Student: The target is a Peptidase C51 domain-containing protein from Sphingobacteriaceae: MKRYASSGVRERIVYIAVHEIGVREATGHNDGKRVEEYLAYTGLGKGHAWCAAFASWCYGQAGLAAPRNAWSPALFPMARRYTAQQIRQGTVRQADLFAIYSSSLQRINHVGMVLKKEGNWIVTVEGNVDNRVLCKRRPLATIYAFSNWLD

The starting design is a 71-residue minibinder: QRTLYEIFDEIQRQFERKARRGERRIRIIVYSPFPRNKKSELKTLHEREADYELLLFRVEGDRVEVELLVR

Predicted structure:
């Protein structure tokens, strides 16, 4: 009889991320004790956008070596992206990462974490939104990509 | 002055174009002022990239030079 180890890890990652809800910047300039801890985990000091650093830090707190990068596009290598068919089939799972694309920057510029899928919506936990860690709901249609670092 | 991420983004774009053309050992030079004391952070971003190995990282004034080996 086998147990799926990735489910337990996924629950641990989500638990860690949810317990960070309410962490916020000290001055609004990508700073503050906890924010700087997220960035430092990825080798950066304060003053940089930190959504990818937050996602990386949550994975690291759960004992995973990867992802570990403050550059948002780096959390979505092609080999780890869900295909459109996989997304339609509802295979995205809690702790998976999602990307928002910026047309003005012509790249992924935001990363968040999936808590659960609810029909055509996802419930998320995200860093660097309104200068803090928060939970929100996003339409599935607004998501550019999902990545899986656990399976 | 350009931000850390703006300089890194330019280097990533040049890497992607050259790798797509089939180049395997890719040298990129960018001339761009950016915040003082951010050179080691820029190096860290390159060191953590999964798509290449950082073979050379040299910053002299506004000149950033990298040499990248496609994985």
């Amino acid at each position: 009889m086998k147990r799926y180890a990735s489910s337990g890890v996924r629950e641990r990652i989500v638990y860690i991320a949810v317990h960070e809800i309410g962490v916020r910047e000290a001055t609004g300039h990508n700073d503050g004790k906890r924010v700087e801890e997220y960035l430092a985990y990825t080798g950066l000091g304060k003053g940089h956008a930190w959504c990818a650093a937050f996602a990386s830090w949550c994975y690291g707190q759960a004992g995973l070596a990867a992802p570990r990068n403050a550059w948002s596009p780096a959390l979505f290598p092609m080999a780890r992206r869900y295909t459109a068919q996989q997304i339609r089939q509802g295979t995205v799972r809690q702790a998976d990462l999602f990307a928002i694309y910026s047309s003005s920057l012509q790249r992924i510029n935001h990363v968040g974490m999936v808590l659960k899928k609810e029909g055509n919506w996802i419930v998320t936990v995200e860093g660097n939104v309104d200068n803090r860690v928060l939970c929100k709901r996003r339409p599935l249609a607004t998501i550019y990509a999902f990545s899986n670092w656990l399976d | 002055q350009r931000t850390l991420y703006e300089i890194f983004d330019e280097i990533q774009r040049q890497f992607e174009r050259k790798a797509r053309r089939g180049e395997r050992r890719i040298r990129i030079i960018v001339y761009s002022p950016f915040p003082r004391n951010k050179k080691s952070e820029l190096k860290t971003l390159h060191e953590r990239e999964a798509d290449y190995e950082l073979l050379l990282f040299r910053v002299e004034g506004d000149r950033v030079e990298v040499e990248l080996l496609v994985r």

Where do they meet?

Tutor: Mostly on the target's loops, around G43 to G45, H48, A49 and R68 to W71, with R107 on a strand. The binder uses its first two helices and neighbouring loops. Every structure here, and every gain, loss or tie, is computed rather than measured.

Student: Would the binder hold on more firmly with F8R, D9W and E49V?

Tutor: No, far less firmly, by prediction, with no reliable pose. In its first helix, F8 and D9 lie against target W71, and D9 pairs with target R107; its loop residue E49 is peripheral. Losing that acid while adding a positive charge may be the trouble.

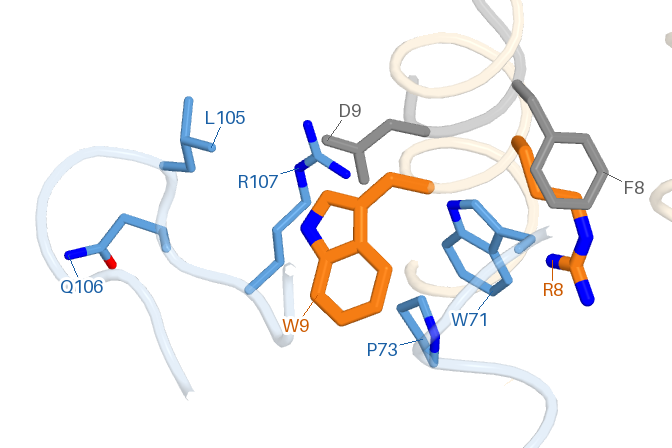
D9W and F8R near target W71 and R107, with old side chains gray, new ones orange and target residues blue. The close-ups each come from a single predicted structure, whose polar contacts are dashed; a bond that most other predictions lack is treated as absent in the text.

Student: Is the version with F8Y and R13K a better binder?

Tutor: It is predicted to be much poorer, and cannot be placed confidently. Tyrosine adds a hydroxyl beside target W71, and lysine may not reproduce R13's hydrogen bonds to the backbone of target L105 and Q106. Either could matter.

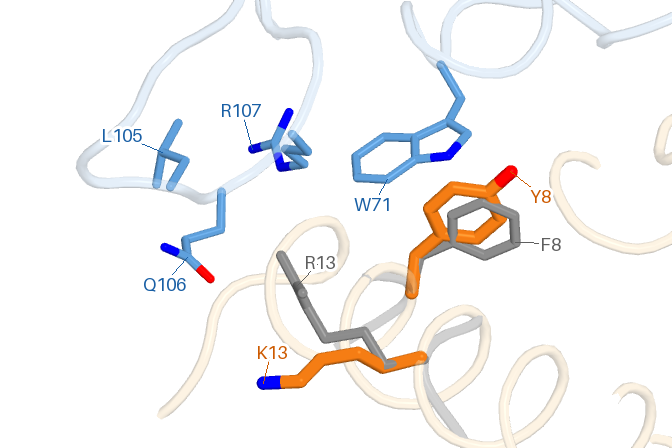
R13K and F8Y overlaid on the earlier pose, near target W71, L105 and Q106.

Student: How does D9E with E49D rank against the current lead?

Tutor: The lead, still the starting design, is predicted to bind far more strongly; the variant's pose is uncertain. Both charges survive, so reach may matter, perhaps in the salt bridge to target R107.

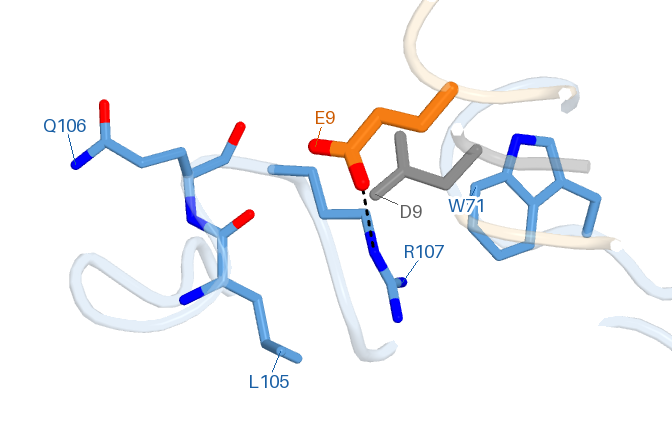
D9E near target W71 and R107.

Student: Tell me whether F8Y with T44Y affects binding.

Tutor: Predicted binding weakens greatly, and no clear pose emerges. The binder's T44, in its second helix, only grazes target T42 and G43, where a large ring might not fit. F8Y is also a suspect.

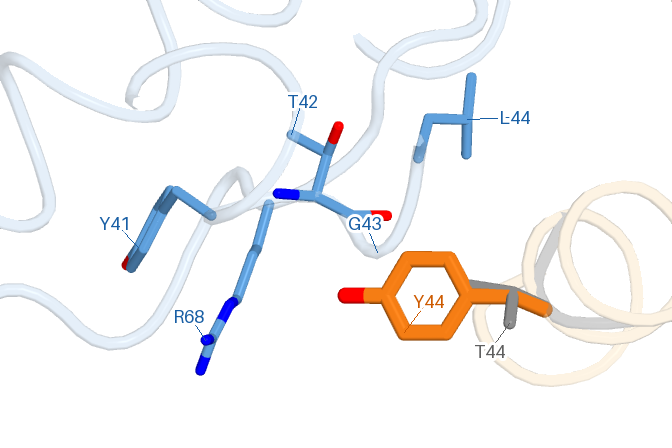
T44Y overlaid on the earlier pose, near target T42 and G43.

Student: Would L4F, Q12N and T44I give a firmer hold?

Tutor: No, a far looser one is expected, without a dependable pose. In the binder's first helix, L4 rests on target L44 and H48, and Q12 brushes target W71. The variant enlarges positions 4 and 44 and shortens 12, so blame cannot be assigned.

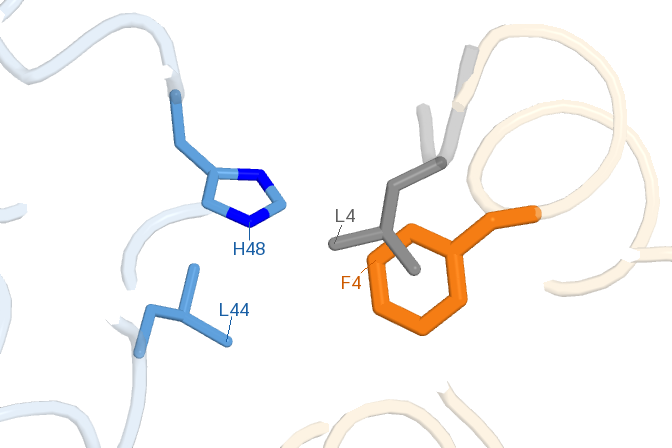
L4F near target L44 and H48.

Student: Do T44V, Y52M and V59I make a better binder?

Tutor: A much poorer one, in the prediction, again with no settled pose. Valine removes T44's hydroxyl, while Y52 and V59 sit in a binder strand without steady target contact. The contacts don't explain this loss.

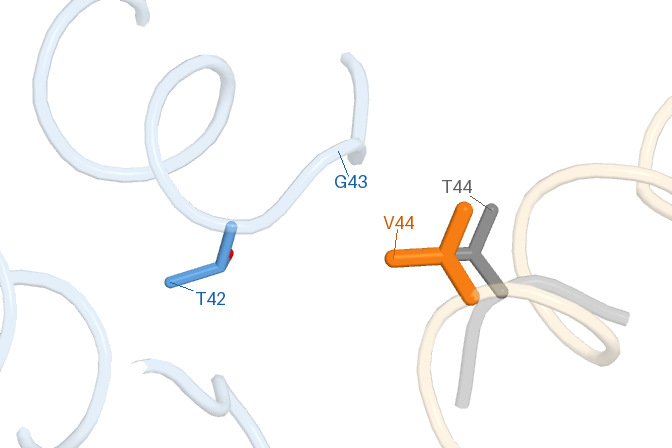
T44V near target T42 and G43.

Student: Which binds more strongly, the lead or Y5F with K38Q?

Tutor: The variant is predicted to be far stronger and becomes the current lead. Y5, in the binder's first helix, packed against target L44, H48, A49 and W71 and hydrogen-bonded to the backbone of A49 and A70. F5 gives up those bonds and nestles against target L44, A70 and W71. In a binder loop, Q38 only skims target H48, where K38 packed. A plain ring may suit this nonpolar patch, but the replacements share the credit.

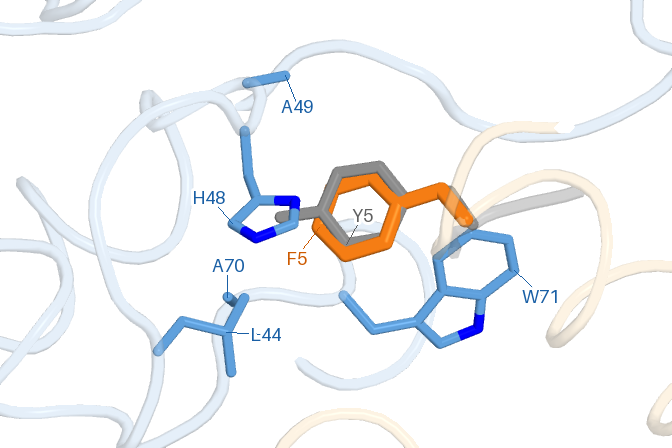
Y5F among target L44, H48, A49, A70 and W71.

Student: Does F8M affect binding?

Tutor: Yes, predicted binding weakens. Methionine still lies against target W71, and the binder's D9 gains a hydrogen bond to it. But the binder's L4 leaves target L44, and its R13 loses both backbone hydrogen bonds, which may outweigh the gains here.

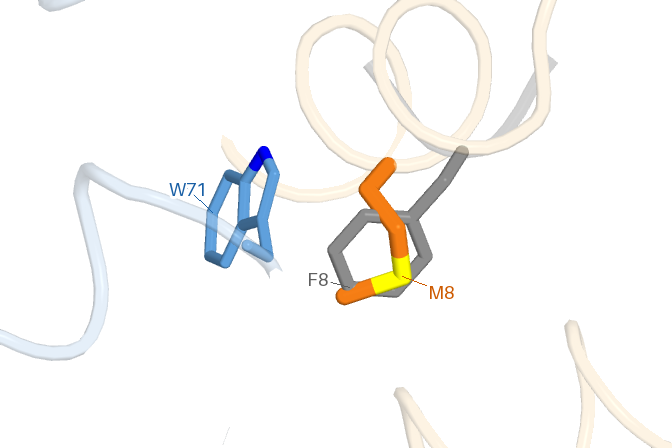
F8M beside target W71.

Student: Would F5K hold the target more firmly?

Tutor: No, far less firmly in the model, which finds no convincing pose. A charged chain replaces the ring among target L44, A70 and W71, and burying that charge is probably costly.

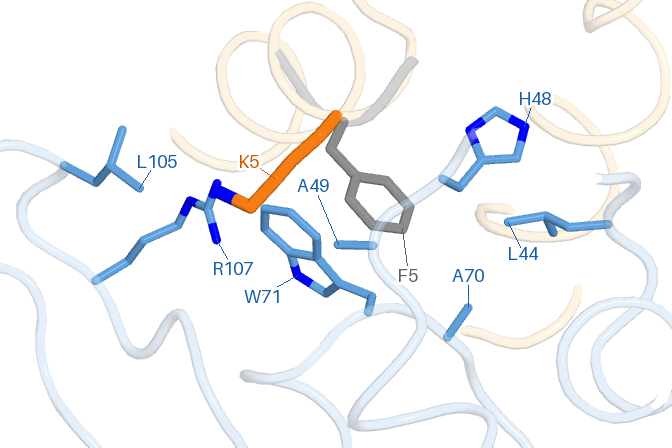
F5K overlaid on the earlier pose, near target L44, A70 and W71.

Student: Is the R48W version better than the lead?

Tutor: It is predicted to be much poorer, with its placement unresolved. The binder's loop residue R48 packs against target T42 and R68 and hydrogen-bonds to their backbones. Tryptophan removes a like charge near R68, but may be too bulky and rigid to make those bonds.

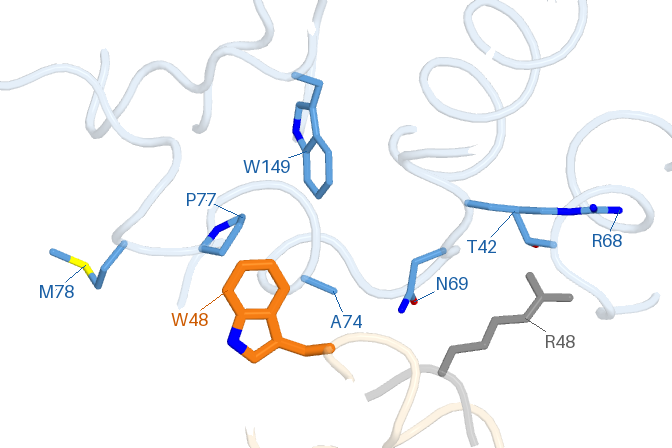
R48W overlaid on the earlier pose, near target T42, R68 and N69.

Student: How does D9V rank against the lead?

Tutor: The lead is computed to bind far more strongly, and the variant has no trustworthy pose. Valine cannot form a salt bridge with target R107. This single replacement suggests the acid is important.

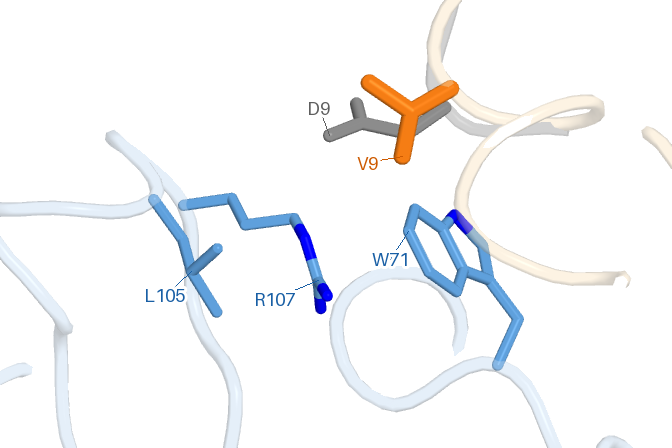
D9V near target W71 and R107.

Student: Tell me whether L4E with R48P affects binding.

Tutor: Predicted binding weakens, and the pose shifts. The binder's E4 scarcely reaches target L44, where leucine packed on both L44 and H48. Its P48, unable to donate hydrogen bonds, has no steady target contact. Either loss could contribute.

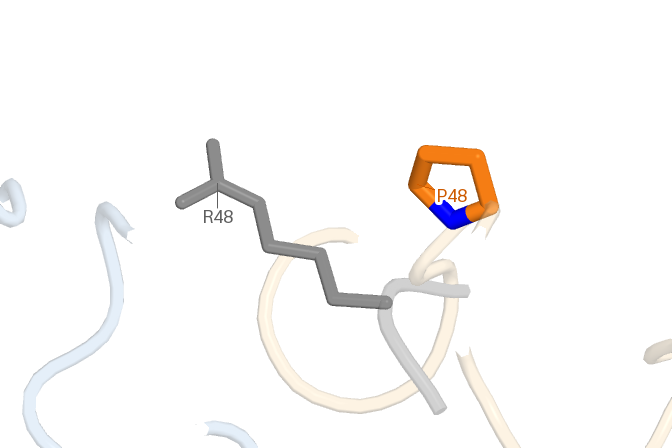
R48P with the old binder overlaid on the new pose, and no target residue close enough to draw.

Student: Would E49Q give a firmer hold?

Tutor: Yes, a firmer one is predicted, and it joins the lead. Like the glutamate, the binder's Q49 only brushes target N69, W71 and A74, while its Q12 now packs against W71. A neutral amide may sit more easily by these uncharged residues, though its own contacts don't explain the gain.

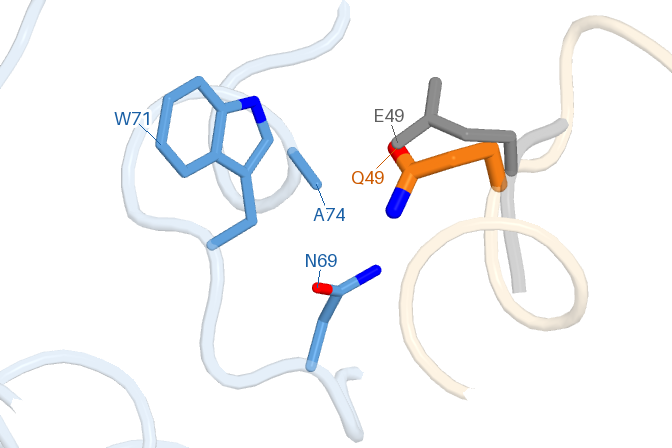
E49Q near target N69, W71 and A74.

Student: Is the E41Y version a better binder?

Tutor: No, it is modelled as much poorer, lacking a credible pose. From the binder's second helix, E41 packs against target L44 and H48 and hydrogen-bonds to H48 and the G45 backbone. Tyrosine probably cannot reproduce that arrangement.

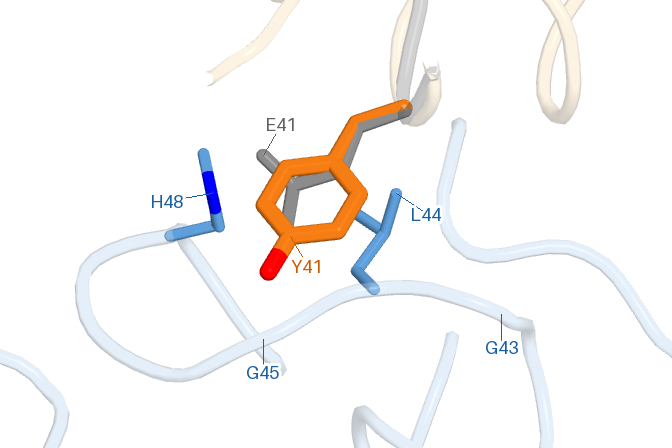
E41Y near target L44, G45 and H48.

Student: Rank F5T, D9Y and E41D together against the lead.

Tutor: The lead is expected to bind far more strongly; the variant finds no definite pose. It loses the ring at binder position 5, removes the partner of target R107 and shortens the acid reaching target G45 and H48. Any might suffice.

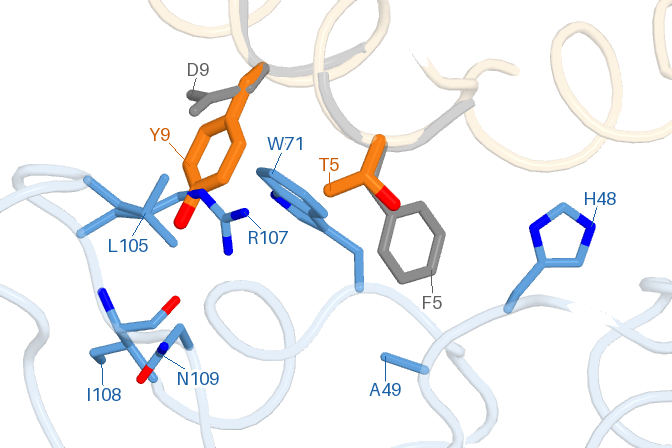
D9Y and F5T overlaid on the earlier pose, near target A49, W71 and R107.

Student: Do F8M, T44A and R48N together affect binding?

Tutor: Yes, predicted binding improves, and all three enter the lead. The binder's M8 keeps contact with target W71, and its A44 with target G43. Its N48 lets go of target T42 but keeps the backbone bond to R68, without the like charge. The binder's L45 gains a backbone hydrogen bond to target N69 and packs on A70, while its D9 hydrogen-bonds to W71. Smaller side chains may let this region settle closer. F8M alone was unfavourable, so the gain belongs to the combination.

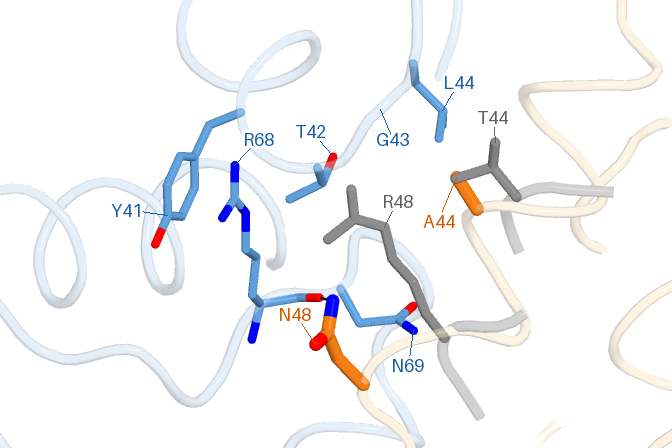
R48N and T44A near target T42, G43, R68 and N69.

Student: Would L4F alone hold on more firmly?

Tutor: No, less firmly, by prediction. The binder's L4 now packs only on target H48, and F4 adds target L44. But neighbouring F5 loses target A49 and A70, suggesting the extra bulk unseats it.

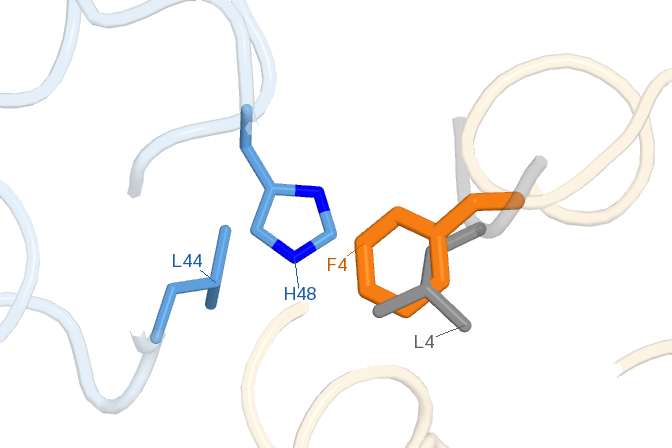
L4F beside target L44 and H48.

Student: Does F5H make a better binder?

Tutor: A poorer one is predicted. Histidine keeps target W71 but loses L44, A49 and A70. The smaller, more polar ring seems to fill this patch less well.

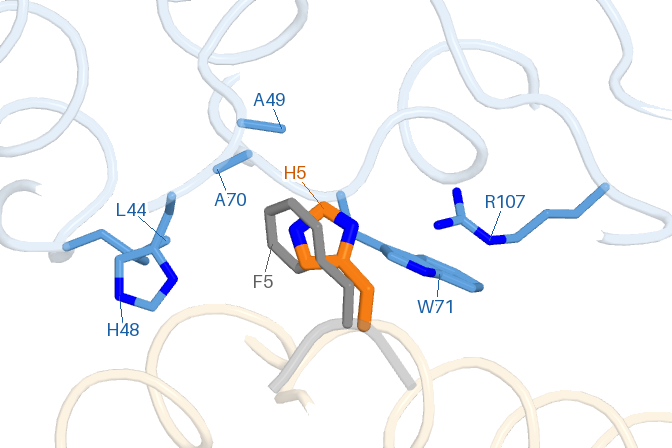
F5H among target L44, A49, A70 and W71.

Student: Which is stronger, the lead or L4R with E47I and Q49L?

Tutor: The lead, by a large predicted margin; the variant's pose is undetermined. Arginine puts a charge beside target H48, and two binder loop positions turn hydrophobic. The binder's E47 bonds to target N69 through its backbone, which isoleucine retains, so the contacts single out no cause.

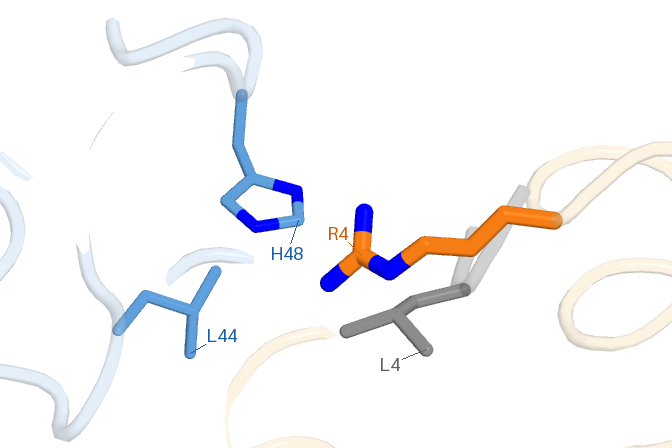
L4R overlaid on the earlier pose, near target L44 and H48.

Student: Which design is best overall?

Tutor: The one carrying Y5F, F8M, K38Q, T44A, R48N and E49Q. It has a confidently modelled interface and is predicted to bind far better than the start: QRTLFEIMDEIQRQFERKARRGERRIRIIVYSPFPRNQKSELKALHENQADYELLLFRVEGDRVEVELLVR

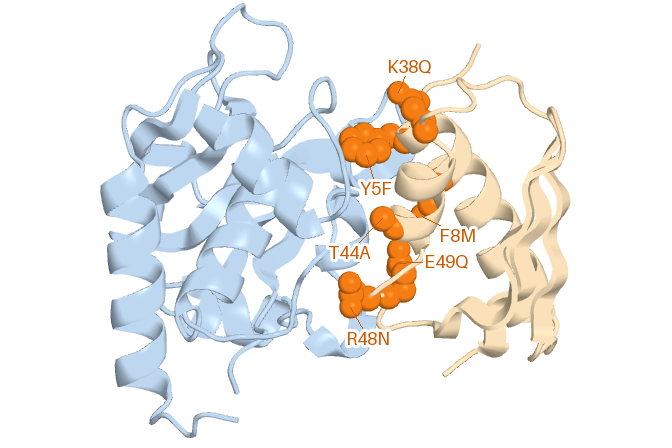
The whole final complex, target pale blue and binder pale orange, with side chains that differ from the start as orange spheres.

Student: So what does this target want from a binder?

Tutor: The predictions favor phenylalanine at binder position 5, against target L44, A49, A70 and W71, with leucine beside it at 4. They favor aspartate at 9 for target R107 and W71, and glutamate at 41 for target G45 and H48. Binder position 8 offers W71 a nonpolar side chain, with methionine favored only alongside A44 and N48. Around target R68 and N69, they favor backbone hydrogen bonds and neutral amides at binder positions 48 and 49. They disfavor lysine or histidine at 5, extra bulk at 4, large rings at 41 or 48, and losing the acid at 9.